Nanobody mutants against a bacterial WYL domain-containing protein

Target sequence, which may be one domain of the protein: MVHLKVRFNRRAAFRVYDELNTNITEDEDGNLYTEIEIPNDYNLYNYVFFFGDLVEVLEPEEIRIKIKKMINKIAQKYIT

Starting nanobody, numbered sequentially like the target rather than by an antibody scheme: DVQLVESGGGLVQPGGSLRLSCAASESISGVVLFAWYRQGPGEQRELVAVITRRGYGEYADSVKGRFTISRDNAKNMVYLLMSNLRPEDTAVYYCNRIGTNPWGQGTQVTVSS

A model of the two together, with the target as the first chain:
Amino acid sequence: MVHLKVRFNRRAAFRVYDELNTNITEDEDGNLYTEIEIPNDYNLYNYVFFFGDLVEVLEPEEIRIKIKKMINKIAQKYIT
Amino acid sequence: DVQLVESGGGLVQPGGSLRLSCAASESISGVVLFAWYRQGPGEQRELVAVITRRGYGEYADSVKGRFTISRDNAKNMVYLLMSNLRPEDTAVYYCNRIGTNPWGQGTQVTVSS
Repeated sequence: MVHLKVRFNRRAAFRVYDELNTNITEDEDGNLYTEIEIPNDYNLYNYVFFFGDLVEVLEPEEIRIKIKKMINKIAQKYIT
Repeated sequence: DVQLVESGGGLVQPGGSLRLSCAASESISGVVLFAWYRQGPGEQRELVAVITRRGYGEYADSVKGRFTISRDNAKNMVYLLMSNLRPEDTAVYYCNRIGTNPWGQGTQVTVSS
């Protein structure tokens, strides 16, 4: 299990309404901040990539680095 | 527990408008997300609209451009303004907050000529 701090764009609210708990905060632009416990396996990254650019993992840095590496690998397939 | 009471439903002709109200038993100013759901005959309850504490609304594709969710934190009210109503909007409408499990009685909306 890993403890994530995440930020969702407000446009994600409809897609995550039933998944979020009451322990969330909202910034001035309607972005939603919460913390989730999730297994540190491929399902974590599938969850994140399902939202595309509507979600950002803020912590931990280890997970951010893995996401960055995966995004770079994916991007290489679409150059040209 | 927060109790939520829906009202404002009724019988309306296609193309008509209706405003639903959701009254909360406690302050909603700290509640980040509220939603409206609906359940048609023999159907599962479906999410229709969501509103953030700051008033940003998001909608199901089937109601975009026709429905507007709003909230008045000072009055502990959440609203759903429904415009250009269609027969397929016929359902019992429910409001709920994030983290609340109990459903209210709902309010019936019937769109029929």

All structures and binding effects described here are computed, and none has been measured.

Mutant 1 changes the nanobody's leucine 33 to tyrosine and isoleucine 98 to valine. The calculation disfavors it, so the starting design remains the baseline. Leu33 in CDR1 and Ile98 in CDR3 both rest on target Tyr17, with Leu33 also reaching target Leu32 and Ile98 reaching target Asn21 and Ile24. The mutant has no reliable placement, though a polar hydroxyl may be awkward in this largely hydrophobic patch.

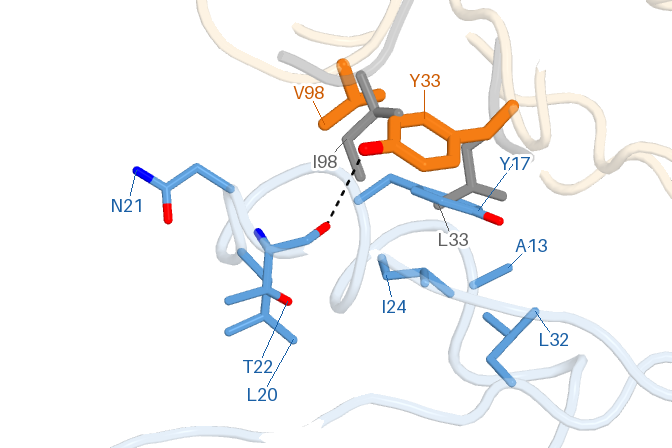
Leucine 33 to tyrosine and isoleucine 98 to valine near target Tyr17, Ile24 and Leu32, with old side chains gray, new ones orange and target residues blue. Here and below, any dashes link polar atoms that lie close in one sampled model; a bond that most other predictions lack is treated as absent in the text.

Mutant 2 combines threonine 52 to arginine, tyrosine 56 to glutamate and isoleucine 98 to phenylalanine, and is disfavored. In the baseline's CDR2, Thr52 hydrogen-bonds to target Glu26, while Tyr56 lies against target Arg10 and Gly30. The new charges look complementary to those neighbors, yet no dependable complex emerges, and the phenylalanine could equally be responsible.

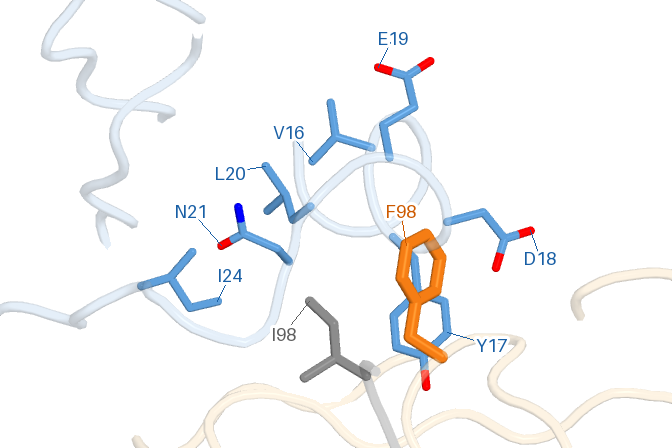
Isoleucine 98 to phenylalanine, overlaid on the earlier pose near target Tyr17, Asn21 and Ile24.

Mutant 3, with valine 50 to glycine and arginine 54 to histidine in CDR2, is disfavored by the calculation. Val50 covers target Ala13, Phe14 and Tyr17, and Arg54 lies along the acidic stretch from target Glu26 to Glu28. The new binding mode is uncertain, but glycine presumably leaves a hollow, and histidine lacks arginine's reach and steady positive charge.

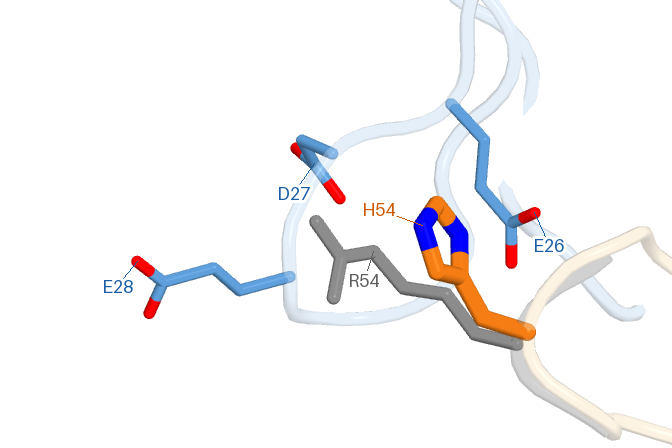
Arginine 54 to histidine, overlaid on the earlier pose beside target Glu26, Asp27 and Glu28.

Mutant 4 changes only leucine 33 to phenylalanine. It is disfavored and is not kept. Leucine's packing against target Tyr17 and Leu32 gives way to an unresolved arrangement. The ring is just as nonpolar, so its size or shape may be the difficulty in these surroundings.

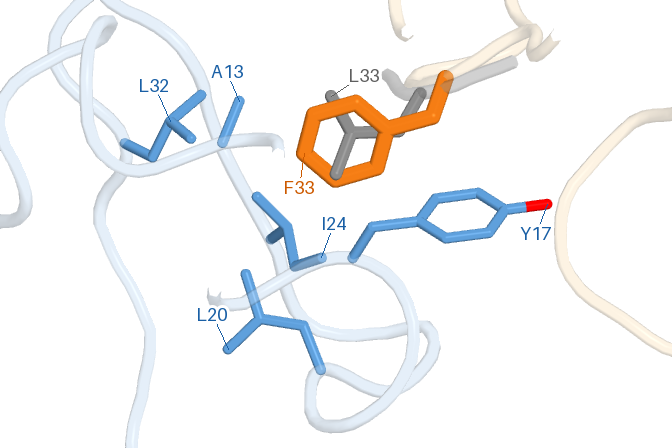
Leucine 33 to phenylalanine among target Ala13, Tyr17, Ile24 and Leu32.

Mutant 5 changes glutamate 58 to aspartate and tyrosine 59 to phenylalanine in CDR2. The calculation favors it, and it becomes the baseline. The shorter Asp58 stays against target Phe14 but leaves target Arg11, while the binder's Tyr56 moves from target Gly30 onto Arg11. Position 59 only grazes Phe14 with either ring. A better seat for Tyr56 might account for the gain, but neither change is tested alone.

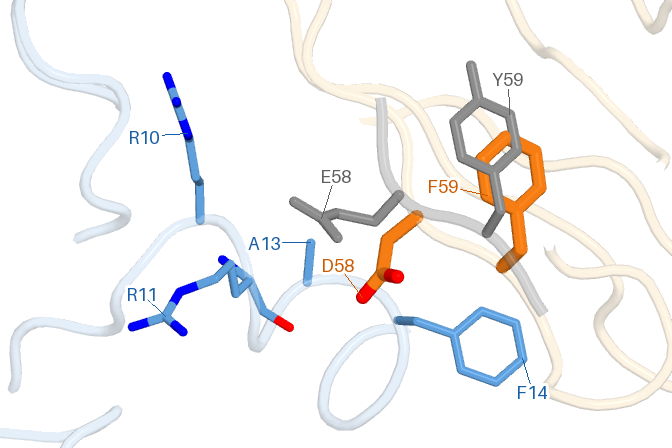
Glutamate 58 to aspartate and tyrosine 59 to phenylalanine near target Arg10, Arg11 and Phe14.

Mutant 6 makes the leucine 33 to phenylalanine change on this new baseline and is strongly disfavored. Leu33 here rests on target Tyr17, whereas the phenylalanine version cannot be placed with confidence. The changes at 58 and 59 evidently do not help accommodate the ring.

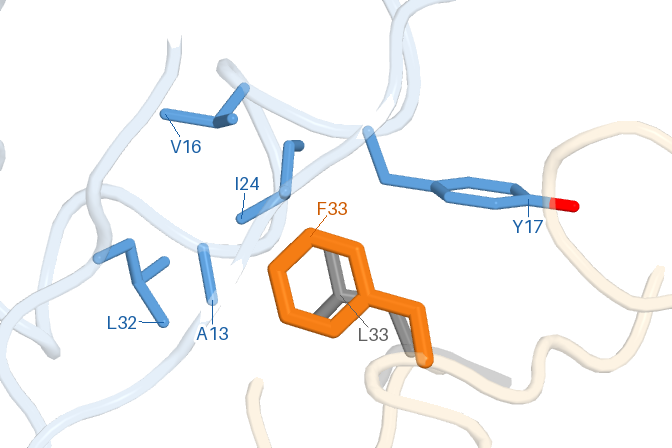
Leucine 33 to phenylalanine beside target Val16, Tyr17, Ile24 and Leu32.

Mutant 7 carries leucine 33 to isoleucine, arginine 54 to tyrosine and aspartate 58 to glutamate. It is disfavored, leaving mutant 5 as the baseline. The changes alter the side chains on target Tyr17 and Phe14 and remove the positive charge beside target Glu26 and Glu28. Without a trustworthy structure, their effects cannot be separated.

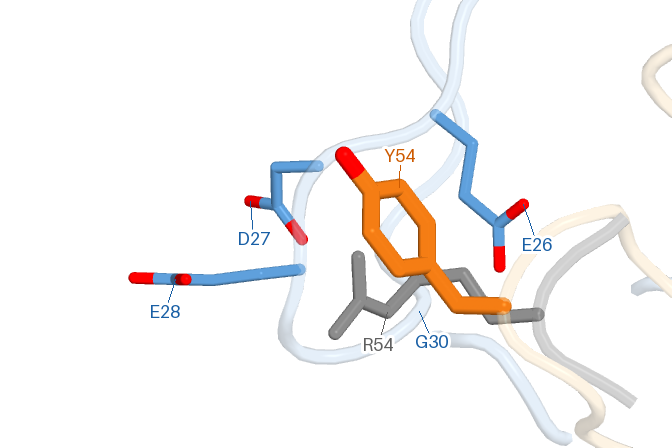
Arginine 54 to tyrosine beside target Glu26, Asp27 and Glu28.

Mutant 8 joins leucine 33 to phenylalanine with arginine 53 to aspartate and isoleucine 98 to alanine. This combination is favored and is carried forward. Where leucine touched only target Tyr17, Phe33 spreads across target Ala13, Val16, Tyr17, Ile24 and Leu32. Ala98 gives up isoleucine's packing on target Tyr17, Leu20 and Ile24, along with a backbone hydrogen bond to Tyr17. The binder's Tyr37 switches its hydrogen bond from target Asp18 to Tyr17, its Gly99 backbone also bonds to Tyr17, and its Leu47 reaches Asp18.

In CDR2, Asp53 keeps the backbone hydrogen bond to target Glu26, although it brings a like charge close by. Since Phe33 alone is disfavored on the same baseline, the accompanying changes matter. A plausible reading is that shrinking residue 98 makes room for the ring, though a role for Asp53 is not excluded.

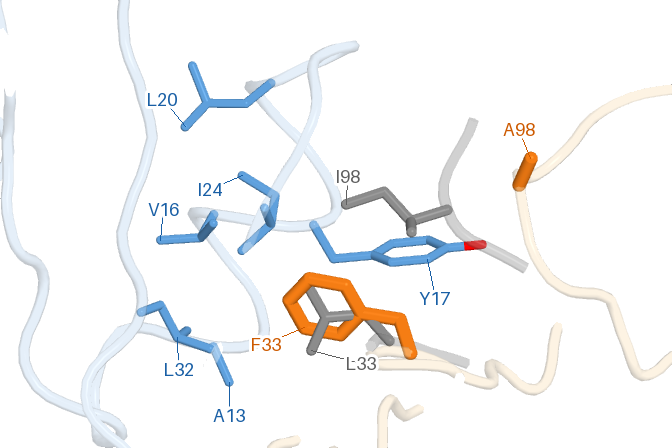
Leucine 33 to phenylalanine and isoleucine 98 to alanine around target Tyr17, Leu20, Ile24 and Leu32.

Mutant 9 changes tyrosine 56 to arginine and phenylalanine 59 to proline, which the calculation strongly disfavors. Tyr56 lies against target Arg10 and Arg11, where another positive charge would probably be repelled. Phe59 hardly meets the target, but proline could distort the binder's backbone. No credible pose is available to distinguish these explanations.

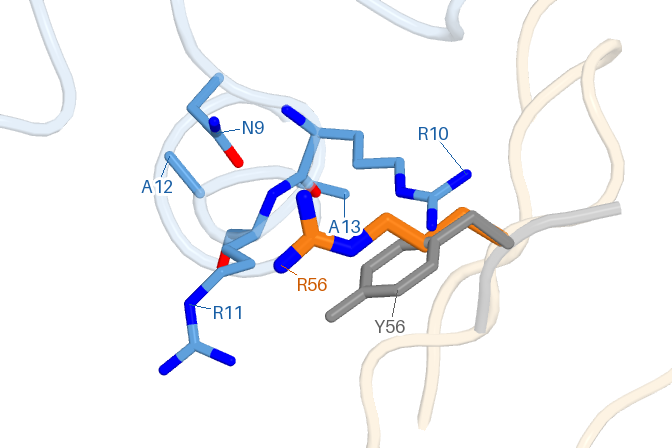
Tyrosine 56 to arginine, overlaid on the earlier pose near target Arg10 and Arg11.

Mutant 10, alanine 35 to threonine alone, is strongly disfavored. The methyl group of Ala35 in CDR1 sits against target Tyr17, and with threonine the complex is no longer well defined. This suggests very little room for a larger, branched, polar side chain beside that ring.

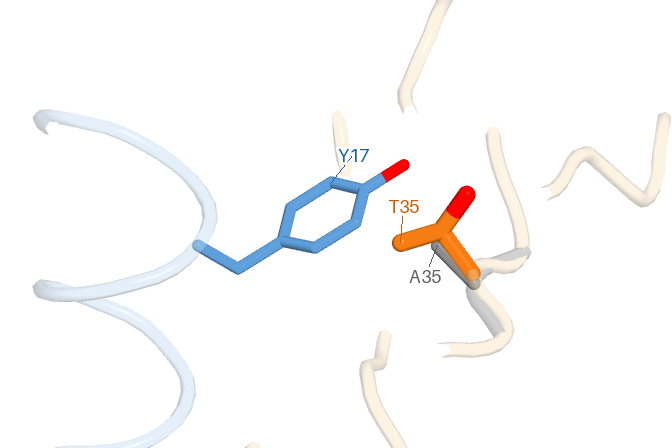
Alanine 35 to threonine, overlaid on the earlier pose beside target Tyr17.

Mutant 11 changes valine 32 to threonine, tyrosine 56 to glycine and phenylalanine 59 to leucine. The calculation disfavors it by a wide margin. Threonine adds polarity where Val32 in CDR1 meets target Ile24, and glycine removes the ring lying on target Arg10 and Arg11. Either could be costly, but the mutant's contacts remain undetermined.

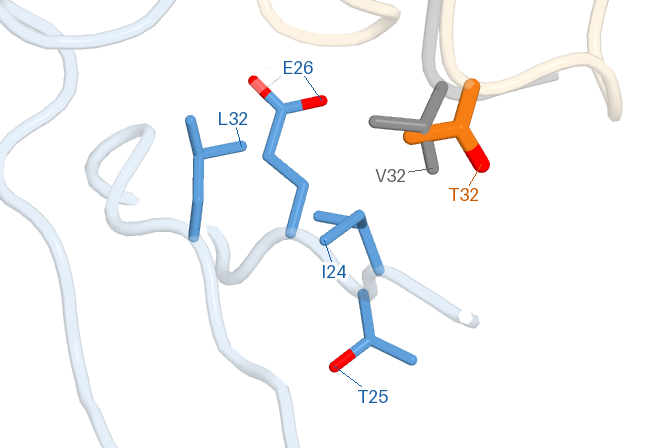
Valine 32 to threonine, overlaid on the earlier pose near target Ile24 and Glu26.

Mutant 12 has phenylalanine 33 to isoleucine, alanine 35 to phenylalanine and aspartate 58 to glutamine. It is strongly disfavored, and mutant 8 stays the baseline. The changes take the ring out of the target's hydrophobic patch, add bulk against target Tyr17 and replace an aspartate that now hydrogen-bonds to the backbone of target Phe14. The model settles on no clear pose, and crowding at 35 would be consistent with the threonine result.

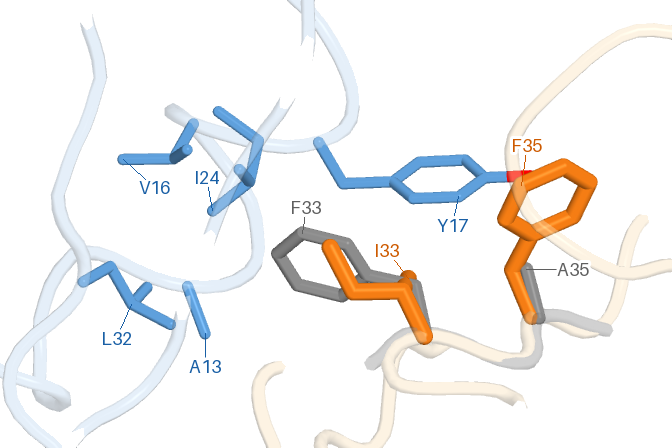
Phenylalanine 33 to isoleucine and alanine 35 to phenylalanine, overlaid on the earlier pose near target Tyr17, Ile24 and Leu32.

Mutant 13 changes glycine 99 to lysine in CDR3. The calculation favors this single change, which enters the baseline. Glycine offered a backbone hydrogen bond to target Tyr17, whereas lysine lies against target Asp18 and bonds to its backbone. The binder's Arg97 loses its own backbone bond to Tyr17. Lysine likely suits the exposed carbonyls and acidic residues at the end of this target helix, although no salt bridge appears.

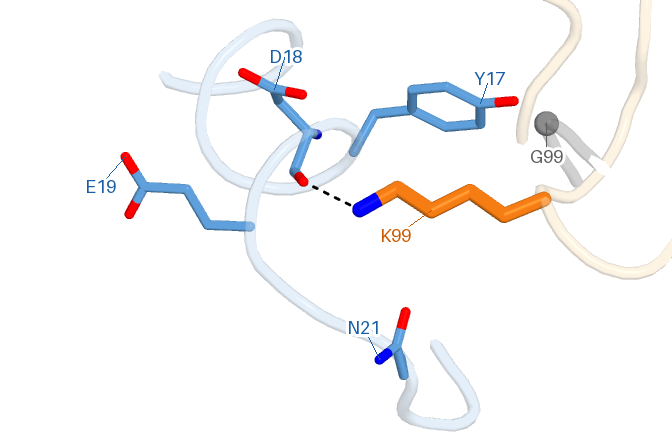
Glycine 99 to lysine near target Tyr17, Asp18, Glu19 and Asn21.

Mutant 14 changes phenylalanine 33 to leucine, arginine 54 to histidine and phenylalanine 59 to tyrosine. It is disfavored and set aside. Leu33 retains only target Tyr17 from the broad patch the ring covered, and the binder's Tyr37 loses its hydrogen bond to Tyr17. His54 bonds to target Glu26 but loses arginine's contacts with target Asp27 and Glu28, while position 59 stays peripheral. Reduced coverage at both 33 and 54 is a reasonable explanation.

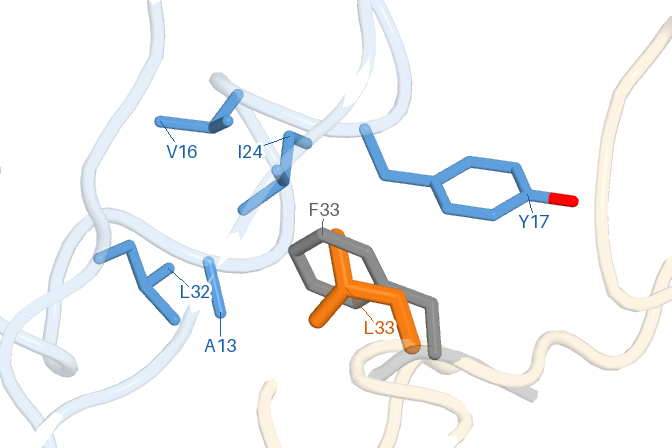
Phenylalanine 33 to leucine among target Ala13, Val16, Tyr17, Ile24 and Leu32.

Mutant 15 combines phenylalanine 34 to methionine, tyrosine 56 to phenylalanine and alanine 98 to glycine. It is favored, and all three changes join the baseline. Position 34 in CDR1 has no lasting target contact before or after, and 98 still only brushes target Tyr17. Phe56 keeps the packing on target Arg10 and Arg11, so the hydroxyl seems dispensable. The binder's Lys99 gains packing on Tyr17 and a hydrogen bond to the backbone of target Leu20, while Phe33 loses target Val16. Glycine may let CDR3 settle closer, but the changed residues' own contacts do not explain the gain.

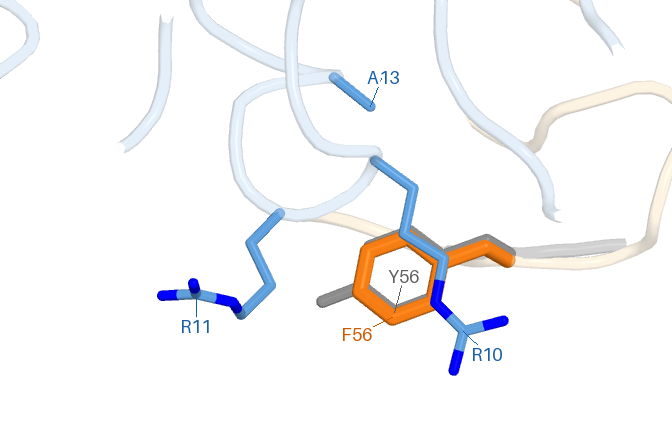
Tyrosine 56 to phenylalanine beside target Arg10, Arg11 and Ala13.

Mutant 16, with aspartate 53 to phenylalanine, phenylalanine 56 to glycine and aspartate 58 to isoleucine, is heavily disfavored. It removes the like charge near target Glu26, but also the ring on target Arg10 and Arg11 and the carboxylate next to the backbone of target Phe14. Those losses may outweigh any relief, though the placement is too uncertain to tell.

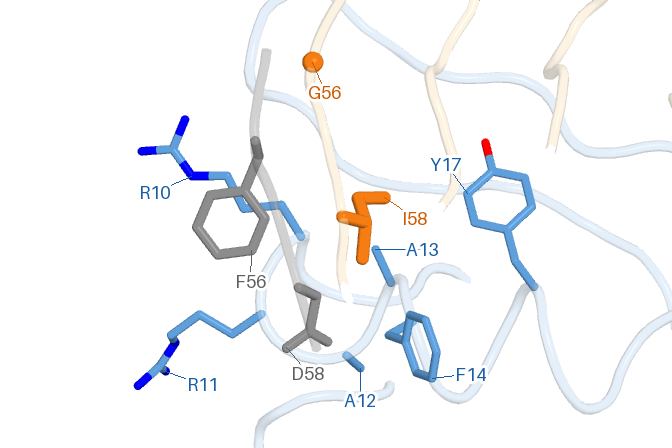
Aspartate 58 to isoleucine and phenylalanine 56 to glycine near target Arg10, Arg11, Ala13 and Phe14.

Mutant 17 changes threonine 52 to isoleucine, phenylalanine 56 to valine and phenylalanine 59 to tyrosine. The calculation strongly disfavors it. Isoleucine cannot reproduce threonine's hydrogen bond to target Glu26, and valine offers target Arg10 and Arg11 less surface than a ring. Both are possible reasons why no convincing complex forms in the model.

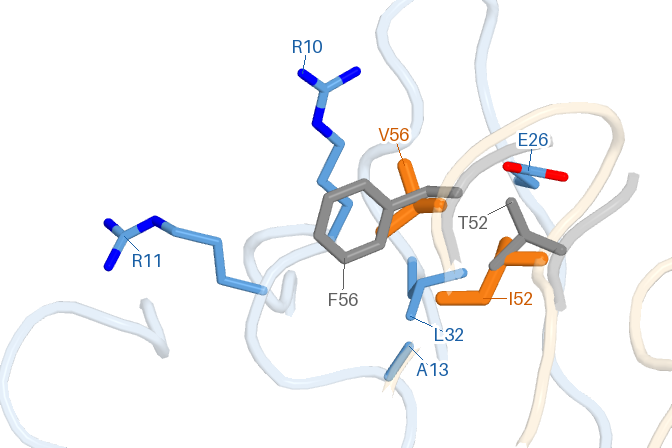
Threonine 52 to isoleucine and phenylalanine 56 to valine, overlaid on the earlier pose near target Arg10, Arg11 and Glu26.

Mutant 18 changes only aspartate 58 to tryptophan and is strongly disfavored. Asp58 tucks against target Ala13 and Phe14 and hydrogen-bonds to the Phe14 backbone, while the tryptophan version has no secure pose. A short acceptor seems to suit this spot near the start of the target helix, where an indole is probably too bulky.

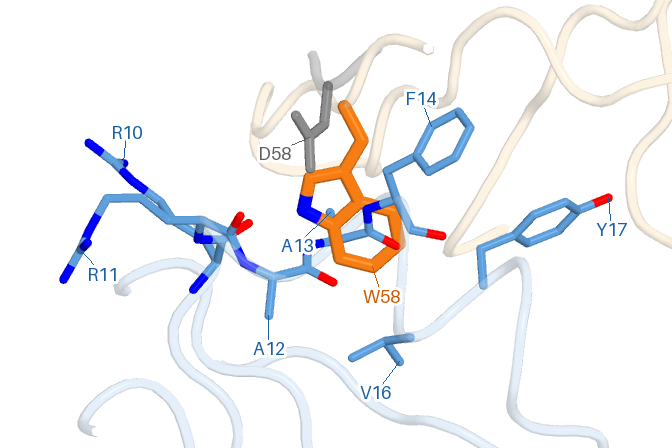
Aspartate 58 to tryptophan, overlaid on the earlier pose near target Arg11, Ala13 and Phe14.

Mutant 19 changes arginine 54 to aspartate, phenylalanine 56 to aspartate and phenylalanine 59 to methionine. It is strongly disfavored and is not kept. The binder shifts, with Asp54 leaving the target's acidic stretch for a salt bridge to target Arg10. Asp56 has no stable partner, and Met59 only skims target Phe14. The binder's Phe33 picks up target Arg10, Glu26 and Gly30, but both it and Val32 lose target Ile24, and Ala35 loses target Tyr17. The new salt bridge apparently cannot make up for the lost packing.

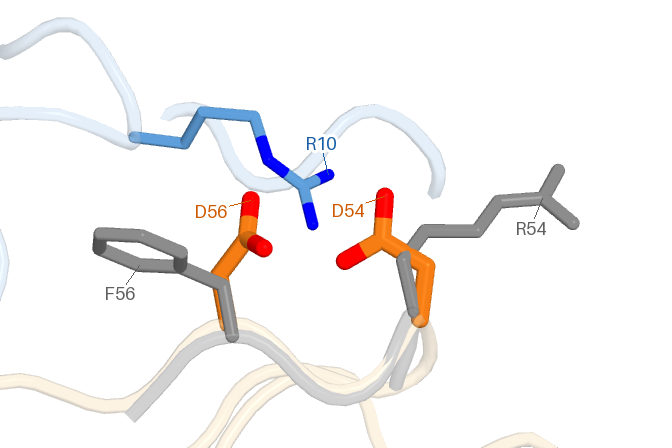
Arginine 54 to aspartate and phenylalanine 56 to aspartate near target Arg10, with the old binder overlaid on the new pose.

Mutant 15 is the best design overall. The calculation favors it far above the starting nanobody and models its interface with confidence. It carries Phe33, Met34, Asp53, Phe56, Asp58, Phe59, Gly98 and Lys99.

Final sequence: DVQLVESGGGLVQPGGSLRLSCAASESISGVVFMAWYRQGPGEQRELVAVITDRGFGDFADSVKGRFTISRDNAKNMVYLLMSNLRPEDTAVYYCNRGKTNPWGQGTQVTVSS

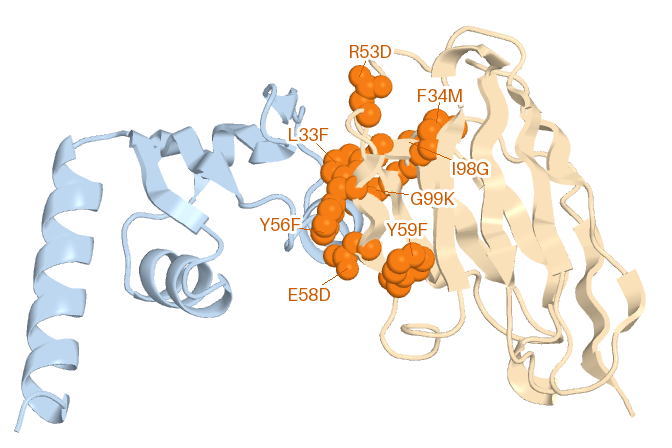
The whole final complex, with the target pale blue, the binder pale orange and side chains that differ from the start as orange spheres.

The predictions favor a binder that closely surrounds target Tyr17 and covers neighboring Phe14 and Ile24. On the nanobody, this means a small alanine at 35, a hydrogen-bonding tyrosine at 37 and nonpolar side chains at 32, 47 and 50. Phenylalanine at 33 fills the hydrophobic patch, but is favored only in designs that also have Asp53 and a very small residue at 98. Lysine at 99 suits the target backbone from Tyr17 to Leu20 and also hydrogen-bonds to target Asn21.

In CDR2, the favored designs keep threonine at 52 to bond with target Glu26, arginine at 54 along the acidic stretch, an aromatic ring at 56 against target Arg10 and Arg11, and a short aspartate at 58 by target Phe14. The evidence for 52, 54 and 56 comes only from combined changes, and the individual value of Met34, Asp53 and Phe59 is unresolved. The predictions argue against extra bulk at 35 or 58, large residues at 33 and 98 together, and trading the ring at 56 for a small or charged side chain, even one whose charge looks complementary.